Reshaping a minibinder against a Mesorhizobium LprI domain protein

A phenylalanine on one of the target's helices gave this site its character, offering a broad, nonpolar ring beside loops rich in serine and glycine. The target was a lysozyme inhibitor LprI N-terminal domain-containing protein from an unclassified Mesorhizobium, possibly just one domain of it, and the binder was a 90-residue miniprotein. All structures and effects on binding here were computed, and none was checked by experiment.

The target sequence: MCSSDLNYTALLKRLDALAGKALRDDQSDFIAYRDQIAGFNESSPKNQQTFDLGEFLRDRATFLSGIRKPPDAGLIGTWSSVRGSVDIKAVGGGKVEISEDVVSNPVSGSGSCEIDGTVEERNTLRLVDRAFDNDNPTGFVFTFRRDGDALVVQQSGAGKDGRSEPLSCGANGHADGTFFLTEKK

The starting binder: LSKSTIFAIIRPYLIPLLKYALKKLKEIQEKVKKMGNKKLERAVDKMIDSTEKMISLAENQPATMEIAIQFIKEYLEELISDWEGVKPYV

Computed backbone of the complex, before any changes:
Amino acid sequence: MCSSDLNYTALLKRLDALAGKALRDDQSDFIAYRDQIAGFNESSPKNQQTFDLGEFLRDRATFLSGIRKPPDAGLIGTWSSVRGSVDIKAVGGGKVEISEDVVSNPVSGSGSCEIDGTVEERNTLRLVDRAFDNDNPTGFVFTFRRDGDALVVQQSGAGKDGRSEPLSCGANGHADGTFFLTEKK
Amino acid sequence: LSKSTIFAIIRPYLIPLLKYALKKLKEIQEKVKKMGNKKLERAVDKMIDSTEKMISLAENQPATMEIAIQFIKEYLEELISDWEGVKPYV
């Protein structure tokens, strides 16, 4: 698929209304990031451009072409957005492994979150943010649930020592988001 | 003062400071590898990446380029936050 606009329009017809609205919001964010890269490259010295606009556009086309209508229920799969991805897979024993890798700004890569955990398989999955080497809760919690055709991740809580972000996230990082089932990463 | 004026003033001091910080972070990275804590290793790797990105932007982009200044600010904020999280454990 060579054009994200063709895939985007077809997807809006297949997804439910809530997921379709979320995809429109994701597309608006993509356009803003695309324009940010184009502006950066236009302003940079010709031989010192930092960002590959072509790659950014190709990655978007791959994302849109890979979106699938999910099964009626369940969380297993790779769920993606302009910000990154959430991978949820069965690991036996009634458990799933969760891996979230997102950024607040896909152009700079800043505001990153890397969240991992293994939990009992449920309709809503819950991960507790924990300290690096003593495993104590930080005060932040992440939940993963379906909202129709989308996966919704919510971050809640507050840092015990006045932290404004989970330990799993950098400055301005947040795990919140709405993600779409994709066939390819 | 504008962001570009502030950046132009601090740039000659910022680059050597970031290069010194990078050297220290690589020393910390080696210590952390010996500890065997993979989450801590990833956090330190992220700090190194942010520092390298700041050096690249500061060395290679015009001082008047507002978007480069904004990204350096974002990386610096992330570096400081990551350090506060890592510092108690190294």
């Amino acid at each position: 698929m060579c054009s994200s606009d063709l895939n985007y329009t077809a997807l809006l017809k297949r997804l439910d209304a809530l997921a379709g609205k979320a995809l429109r919001d994701d597309q608006s964010d993509f356009i803003a990031y695309r324009d940010q890269i184009a502006g950066f490259n236009e302003s940079s010295p010709k031989n010192q451009q930092t960002f590959d606009l072509g790659e950014f556009l190709r990655d978007r086309a791959t994302f849109l072409s890979g979106i699938r209508k999910p099964p009626d229920a369940g969380l297993i799969g790779t769920w993606s957005s302009v910000r990154g991805s959430v991978d949820i897979k069965a690991v036996g024993g009634g458990k799933v492994e969760i891996s979230e890798d997102v950024v607040s700004n896909p152009v700079s890569g800043s505001g990153s979150c890397e969240i991992d955990g293994t939990v009992e398989e449920r309709n809503t999955l819950r991960l507790v943010d924990r300290a690096f080497d003593n495993d104590n809760p930080t005060g932040f919690v992440f939940t993963f649930r379906r909202d129709g055709d989308a996966l919704v991740v919510q971050q809640s809580g507050a840092g015990k020592d006045g932290r404004s972000e989970p330990l799993s996230c950098g400055a301005n990082g947040h795990a919140d988001g709405t993600f779409f089932l994709t066939e390819k990463k | 003062l504008s962001k570009s004026t502030i950046f132009a003033i601090i740039r000659p001091y910022l680059i050597p400071l970031l290069k010194y910080a990078l050297k220290k972070l690589k020393e910390i990275q080696e210590k952390v590898k010996k500890m065997g804590n993979k989450k801590l290793e990833r956090a330190v790797d992220k700090m190194i990446d942010s520092t390298e990105k700041m050096i690249s932007l500061a060395e290679n982009q015009p001082a008047t380029m507002e978007i480069a200044i904004q990204f350096i600010k974002e990386y610096l904020e992330e570096l400081i936050s990551d350090w506060e999280g890592v510092k108690p454990y190294v």

That ring belonged to the target's Phe40, which met the binder's second helix, its third helix and the loop between them. The third helix continued along the target's stretch from Val107 to Ser112, and both helices reached another target ring, Phe132. Each variant was made from the best design so far and compared with it.

1. The first variant was I67G+F71Q. In the binder's third helix, Ile67 had rested on the target's Gln36 and Phe40, and Phe71 on its Phe40, Phe51, Val107 and Ser108. The pair was predicted to be damaging and was set aside. No reliable bound arrangement emerged. Stripping away so much nonpolar surface probably undermined the fit around the target's Phe40, though the blame could not be divided between the swaps.

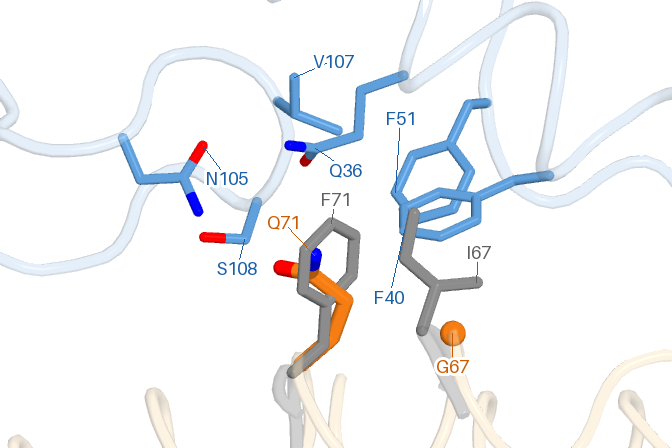
I67G+F71Q near the target's Gln36, Phe40, Phe51 and Val107, with old side chains in gray, new ones in orange and target residues in blue. Here and below, any dashes link polar atoms that lie close in one sampled model; some don't hold up in repeat predictions, and the text doesn't count them.

2. P62F changed a proline in the binder's loop that had only grazed the target's Pro45. The swap was predicted to be tolerated, with no real change in rank, and was not kept. The new ring lay against the target's Pro45 and Gln48, and binder Ala63 reached target Phe40. However, binder Gln61 lost its hydrogen bond to target Ser44, and binder Met65 left target Phe40 and Ser43. Gains and losses may have canceled.

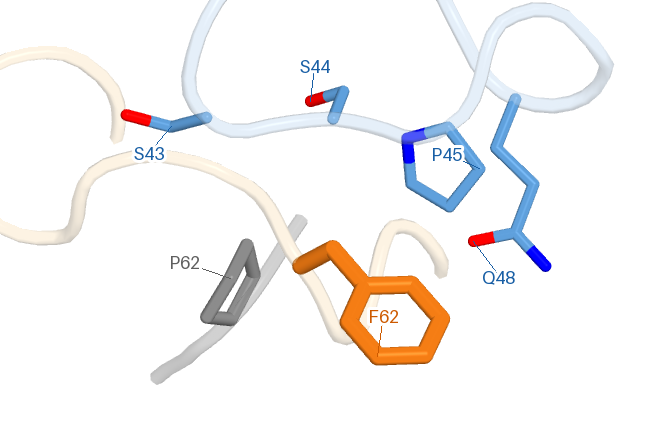
P62F beside the target's Ser44, Pro45 and Gln48, with the old binder laid onto the new pose.

3. Y75H altered the binder's third helix, where Tyr75 had hydrogen-bonded to the backbone of the target's Ser108 and leaned on Ser108 and Ser110. This variant ranked far higher and became the best design so far. Histidine preserved the backbone bond and sat against the target's Gly109 and Ser110. A smaller polar ring plausibly fitted this serine- and glycine-rich loop more comfortably, although the contacts changed little for so large a gain.

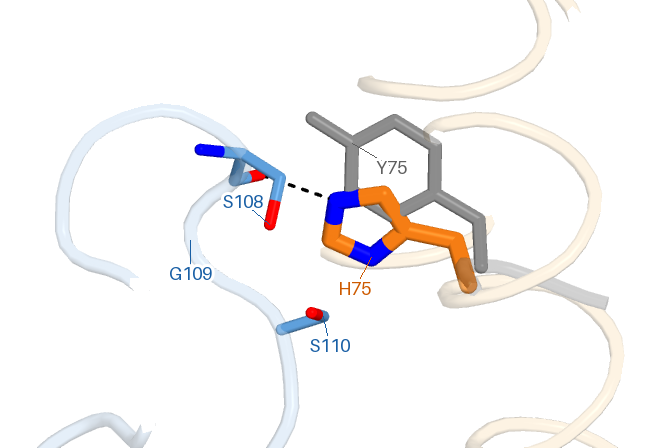
Y75H beside the target's Ser108, Gly109 and Ser110.

4. Next came L40H in the binder's second helix, where Leu40 had packed against the target's Phe132. It was predicted to be severely damaging, so leucine stayed. Histidine made no lasting contact with the target, and the binder's Asn37 and Ala43 also let go of Phe132. New contacts with the target's Thr50, Phe51 and Ser108 did not compensate. A polar ring seemed a poor substitute for leucine against an aromatic face.

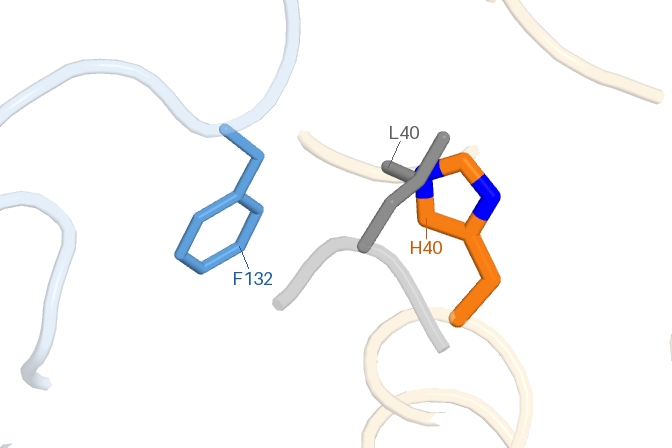
L40H with the target's Phe132.

5. K39H+P62H replaced the binder's Lys39, which had lain along the target's Phe132, and its Pro62, which had touched the target's Pro45. The variant ranked far lower and was dropped. Both histidines retained those partners, and His62 added the target's Ser44. Yet binder Gln61 lost its hold on target Phe40 and Ser44, and binder Ile67 left target Gln36. A disturbed loop was one possible cause, but neither swap was tested alone.

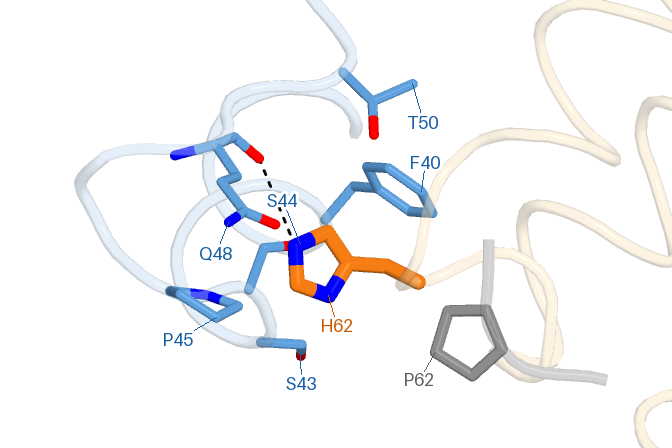
The P62H swap near the target's Ser44, Pro45 and Gln48.

6. In E74D+Y89F, the binder's Glu74 had formed hydrogen bonds with the target's Ser108 and Ser110, while its Tyr89 had covered the target's Phe132 and Asp133. The rank was essentially unchanged, and the pair was not carried forward. The shorter Asp74 scarcely reached Ser110, whereas Phe89 kept both of tyrosine's partners. Apparently neither the glutamate's bonds nor the tyrosine's hydroxyl was essential, unless opposing effects hid each other.

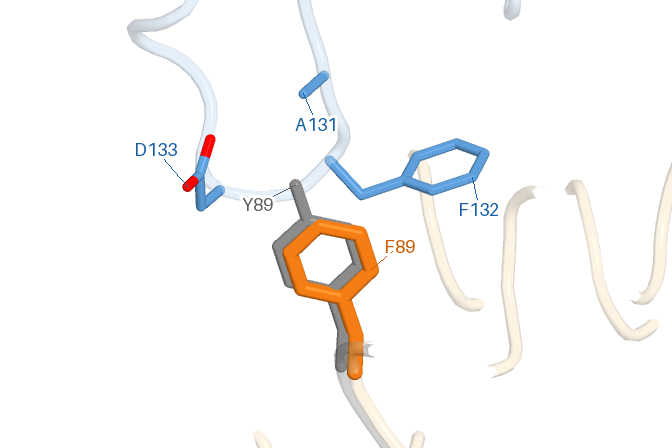
The Y89F swap beside the target's Ala131, Phe132 and Asp133.

7. E74L+H75T changed the binder's Glu74, bonded to the target's Ser108 and Ser110, along with its His75, which had held the Ser108 backbone and touched Gly109 and Ser110. The combination was predicted to be highly damaging and was discarded. The model could no longer place the binder with confidence. Leucine offered the serines no hydrogen bond, and threonine may have been too short to replace histidine, so either or both could have been responsible.

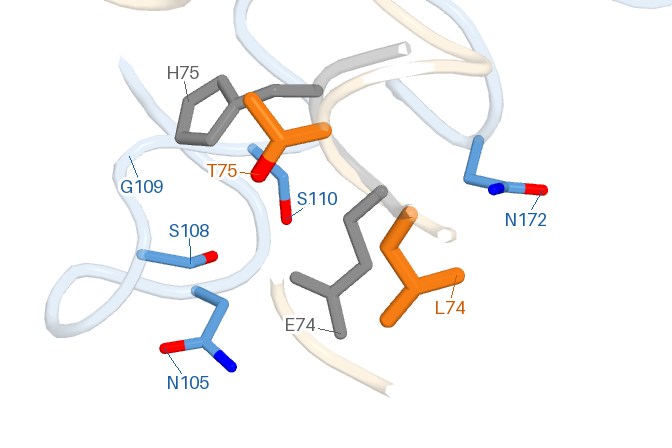
E74L+H75T near the target's Ser108, Gly109 and Ser110.

8. With Y89M, the binder exchanged the ring that had rested on the target's Phe132 and Asp133 for a flexible chain. The design ranked lower, and tyrosine remained. Methionine touched the same residues, so the contacts alone did not explain the drop. A flat, rigid ring may simply have matched Phe132 more closely.

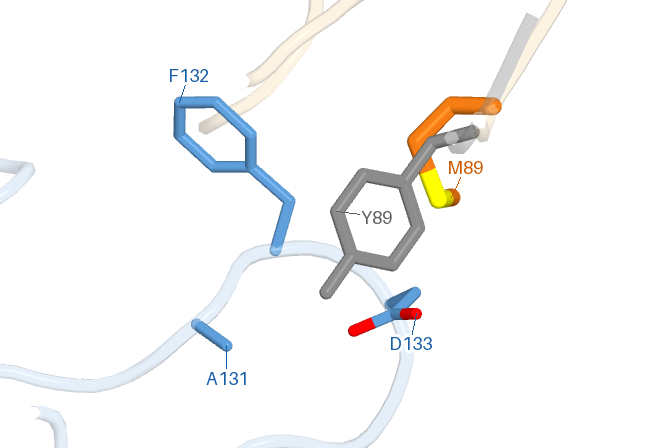
Y89M beside the target's Ala131, Phe132 and Asp133.

9. F71M took up the binder's Phe71, by then nestled among the target's Gln36, Phe40, Phe51, Val107 and Ser108. Its rank fell far lower, and the swap was rejected. Methionine kept Phe51, Val107 and Ser108 but lost Gln36 and Phe40. Binder Leu57 also left target Phe40, and binder Ile67 left target Gln36, while binder Glu74 gained a hydrogen bond to target Asn105. Nonpolar character alone appeared insufficient, and the ring's breadth probably held this cluster together.

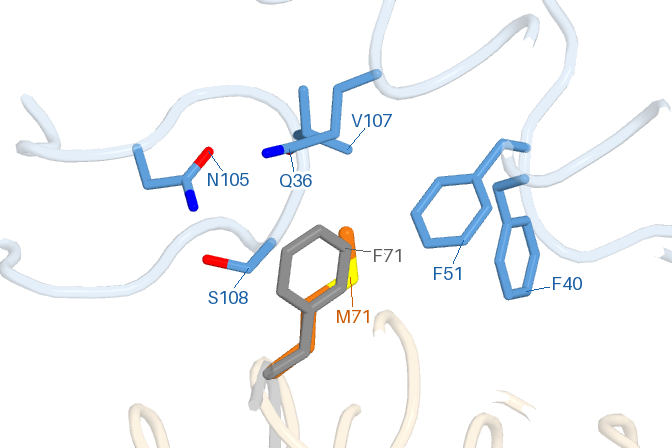
F71M among the target's Gln36, Phe40, Phe51, Val107 and Ser108.

10. Y89H returned to the binder's Tyr89 and its contacts with the target's Phe132 and Asp133. The swap was predicted to be very damaging and went no further. Histidine touched only Phe132, and at the other end of the site the binder's Ile67 and Phe71 lost the target's Gln36, with Phe71 also leaving target Phe40. Taken with the phenylalanine and methionine variants, this suggested a need for a larger, mostly nonpolar ring.

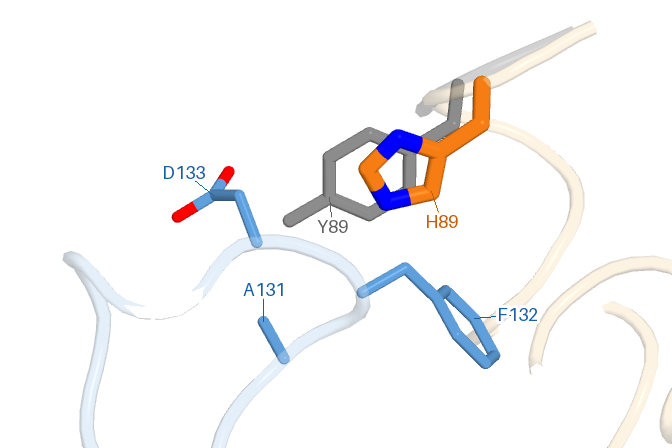
Y89H beside the target's Ala131, Phe132 and Asp133.

11. M65Y changed the binder's loop, where Met65 had packed against the target's Phe40 and Ser43. This variant ranked lower and was left behind. Tyrosine kept both partners and added hydrogen bonds to the backbone of the target's Gly39 and Phe40. Meanwhile, binder Pro62 slipped off target Pro45, and binder Phe71 off target Gln36. Accommodating the bulky ring may have cost more than the bonds returned.

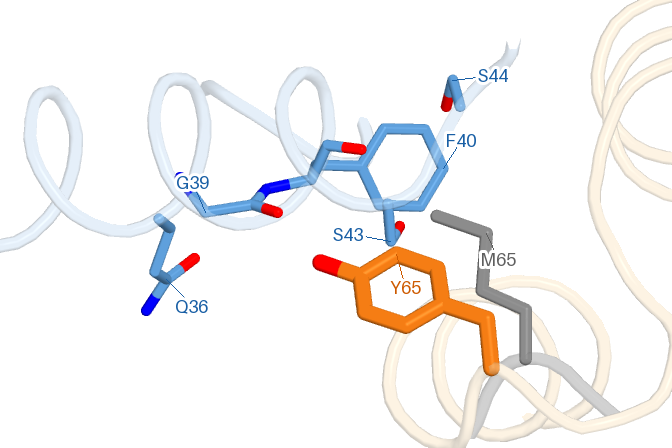
M65Y near the target's Gly39, Phe40 and Ser43.

12. M65N replaced the same binder methionine, lying against the target's Phe40 and Ser43. It was predicted to be advantageous, and it joined His75 in the best design so far. Asparagine hydrogen-bonded to the Phe40 backbone and still touched Ser43, while binder Ile67 gained target Gly39 and binder Ala68 gained target Phe40. Since tyrosine had also bonded to that backbone, the likely difference was size: a compact amide could let its neighbors settle closer.

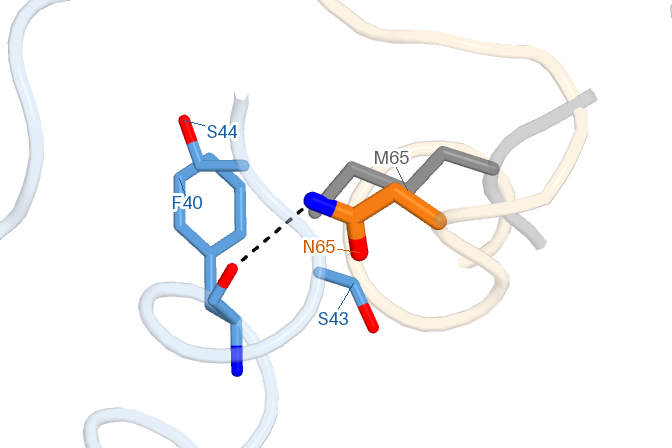
M65N beside the target's Phe40, Ser43 and Ser44.

13. T64S trimmed a threonine in the binder's loop that had made no persistent contact with the target. The swap was predicted to be tolerated, ranking about level, and was not adopted. Serine just brushed the target's Ser43. Losing a methyl group at the fringe of the interface presumably mattered little.

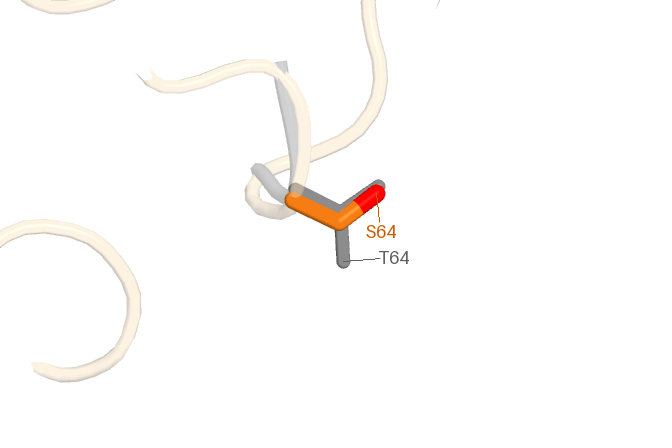
T64S, with no target residue close enough to be drawn.

14. In Q61F+F71H, the binder's Gln61 had touched the target's Phe40 and hydrogen-bonded to Ser44, and its Phe71 had sat among the target's Gln36, Phe40, Phe51, Val107 and Ser108. The pair ranked far lower and was abandoned. Phe61 touched target Phe40 and Gln49 but lost the Ser44 bond. His71 hydrogen-bonded to Gln36 but left Phe51, and binder Asn65 lost its backbone bond. A polar ring in a nonpolar cluster was a plausible culprit, consistent with the earlier swaps at position 71, though Phe61 might have contributed.

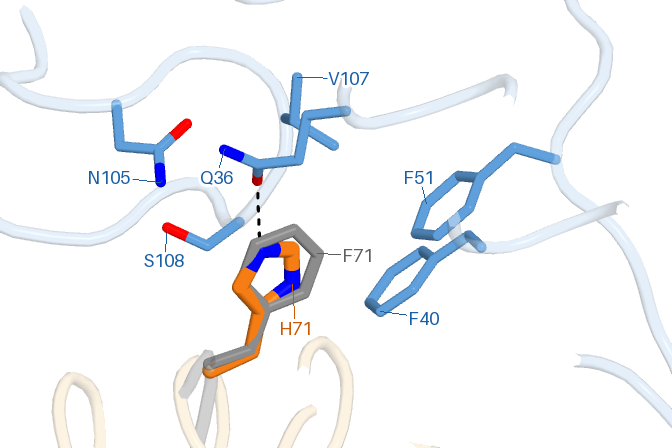
The F71H swap among the target's Gln36, Phe40, Phe51 and Val107.

15. D82Y+G85N lay late in the binder's third helix. Asp82 had barely reached the target's Cys169 and Gly170, and Gly85 had only skimmed its Phe132 and Leu167. Together the swaps were predicted to be advantageous, and both entered the best design so far. Tyr82 lay across Cys169 and Gly170, hydrogen-bonding to the target's Ser112 and the Gly170 backbone. Asn85 packed against Phe132 and Leu167 and bonded to the target's Arg163. Farther away, binder Ser56 and Gln61 gained hydrogen bonds to target Gln49. The larger side chains probably filled an underused part of the interface, though their separate shares were unknown.

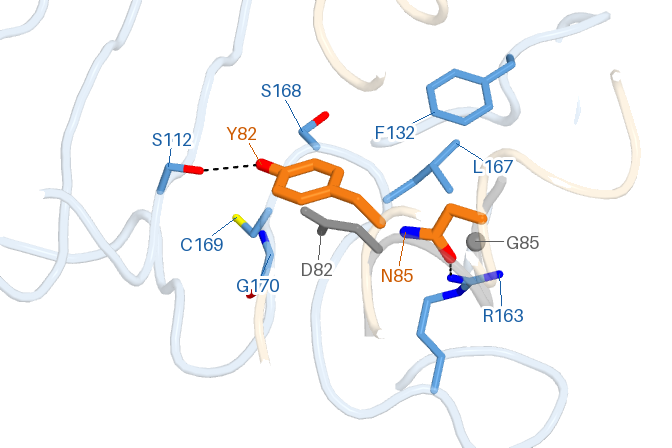
D82Y+G85N near the target's Ser112, Phe132, Arg163, Leu167, Cys169 and Gly170.

16. K39Y revisited the binder's Lys39, which had rested on the target's Phe132. The variant ranked neither clearly higher nor lower, so lysine stayed. Tyrosine maintained that contact and hydrogen-bonded to the target's Asp116, which also formed a salt bridge with binder Lys38. Such polar contacts may have gained little because they had to compete with water.

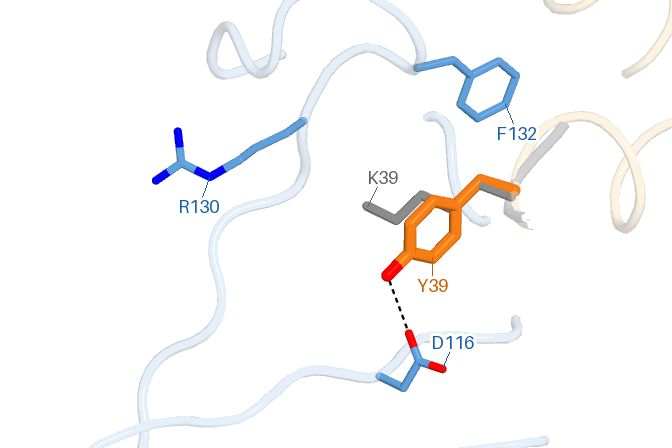
K39Y near the target's Asp116, Arg130 and Phe132.

17. Q61S+N85G shortened the binder's Gln61, which had touched the target's Phe40 and bonded to Ser44 and the Gln49 backbone, and its Asn85, which had engaged the target's Phe132, Leu167 and Arg163. The pair was predicted to be tolerated, with little change in rank, and was not kept. Both new residues made only glancing contact, while binder Pro62 picked up target Ser44 and binder Asn65 packed on target Phe40. This hinted that Tyr82 supplied much of the earlier gain, but the accompanying Q61S swap left that uncertain.

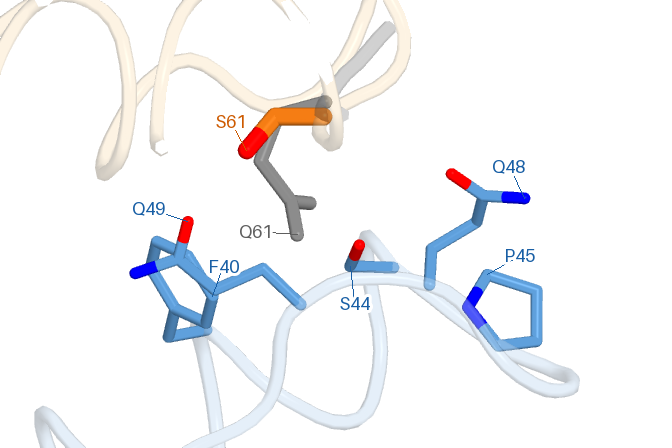
The Q61S swap near the target's Phe40, Ser44 and Gln49.

The best design overall was therefore the fifteenth variant, carrying M65N+Y75H+D82Y+G85N. It ranked far higher than the starting binder, and its interface was predicted with confidence.

The final binder: LSKSTIFAIIRPYLIPLLKYALKKLKEIQEKVKKMGNKKLERAVDKMIDSTEKMISLAENQPATNEIAIQFIKEHLEELISYWENVKPYV

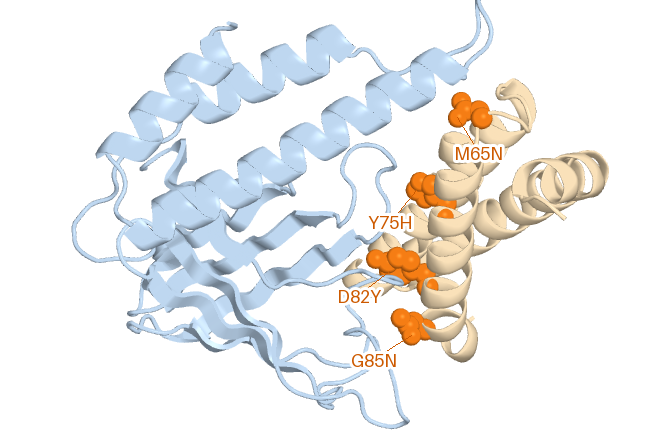
The whole final complex, with the target in pale blue, the binder in pale orange and side chains that differ from the start as orange spheres.

So what did this target want? The predictions favored nonpolar cover for its Phe40 and Phe132. Around the target's Phe40 and Phe51, that meant a phenylalanine at binder position 71, accompanied by Leu57 and Ile67. At the target's Phe132, it meant leucine at binder position 40 and a large aromatic ring at 89, either tyrosine or probably phenylalanine.

Elsewhere, the predictions favored side chains that could both fit closely and form hydrogen bonds: histidine at binder position 75 for the target's Ser108 backbone, and a compact asparagine at 65 for its Phe40 backbone. Tyrosine at binder position 82, against the target's Ser112, Cys169 and Gly170, was favored together with asparagine at 85, which looked the more dispensable. Binder positions 39, 61, 62, 64 and 74 each accepted some change, though not every combination.

The predictions argued against histidine at binder positions 40 and 89, methionine at 71 and 89, tyrosine at 65, and replacing the polar pair at 74 and 75 with leucine and threonine. Extra hydrogen bonds alone did not ensure a higher rank, and the favored swaps were those that added to the fit while leaving the packing on the target's Phe40 and Phe132 intact.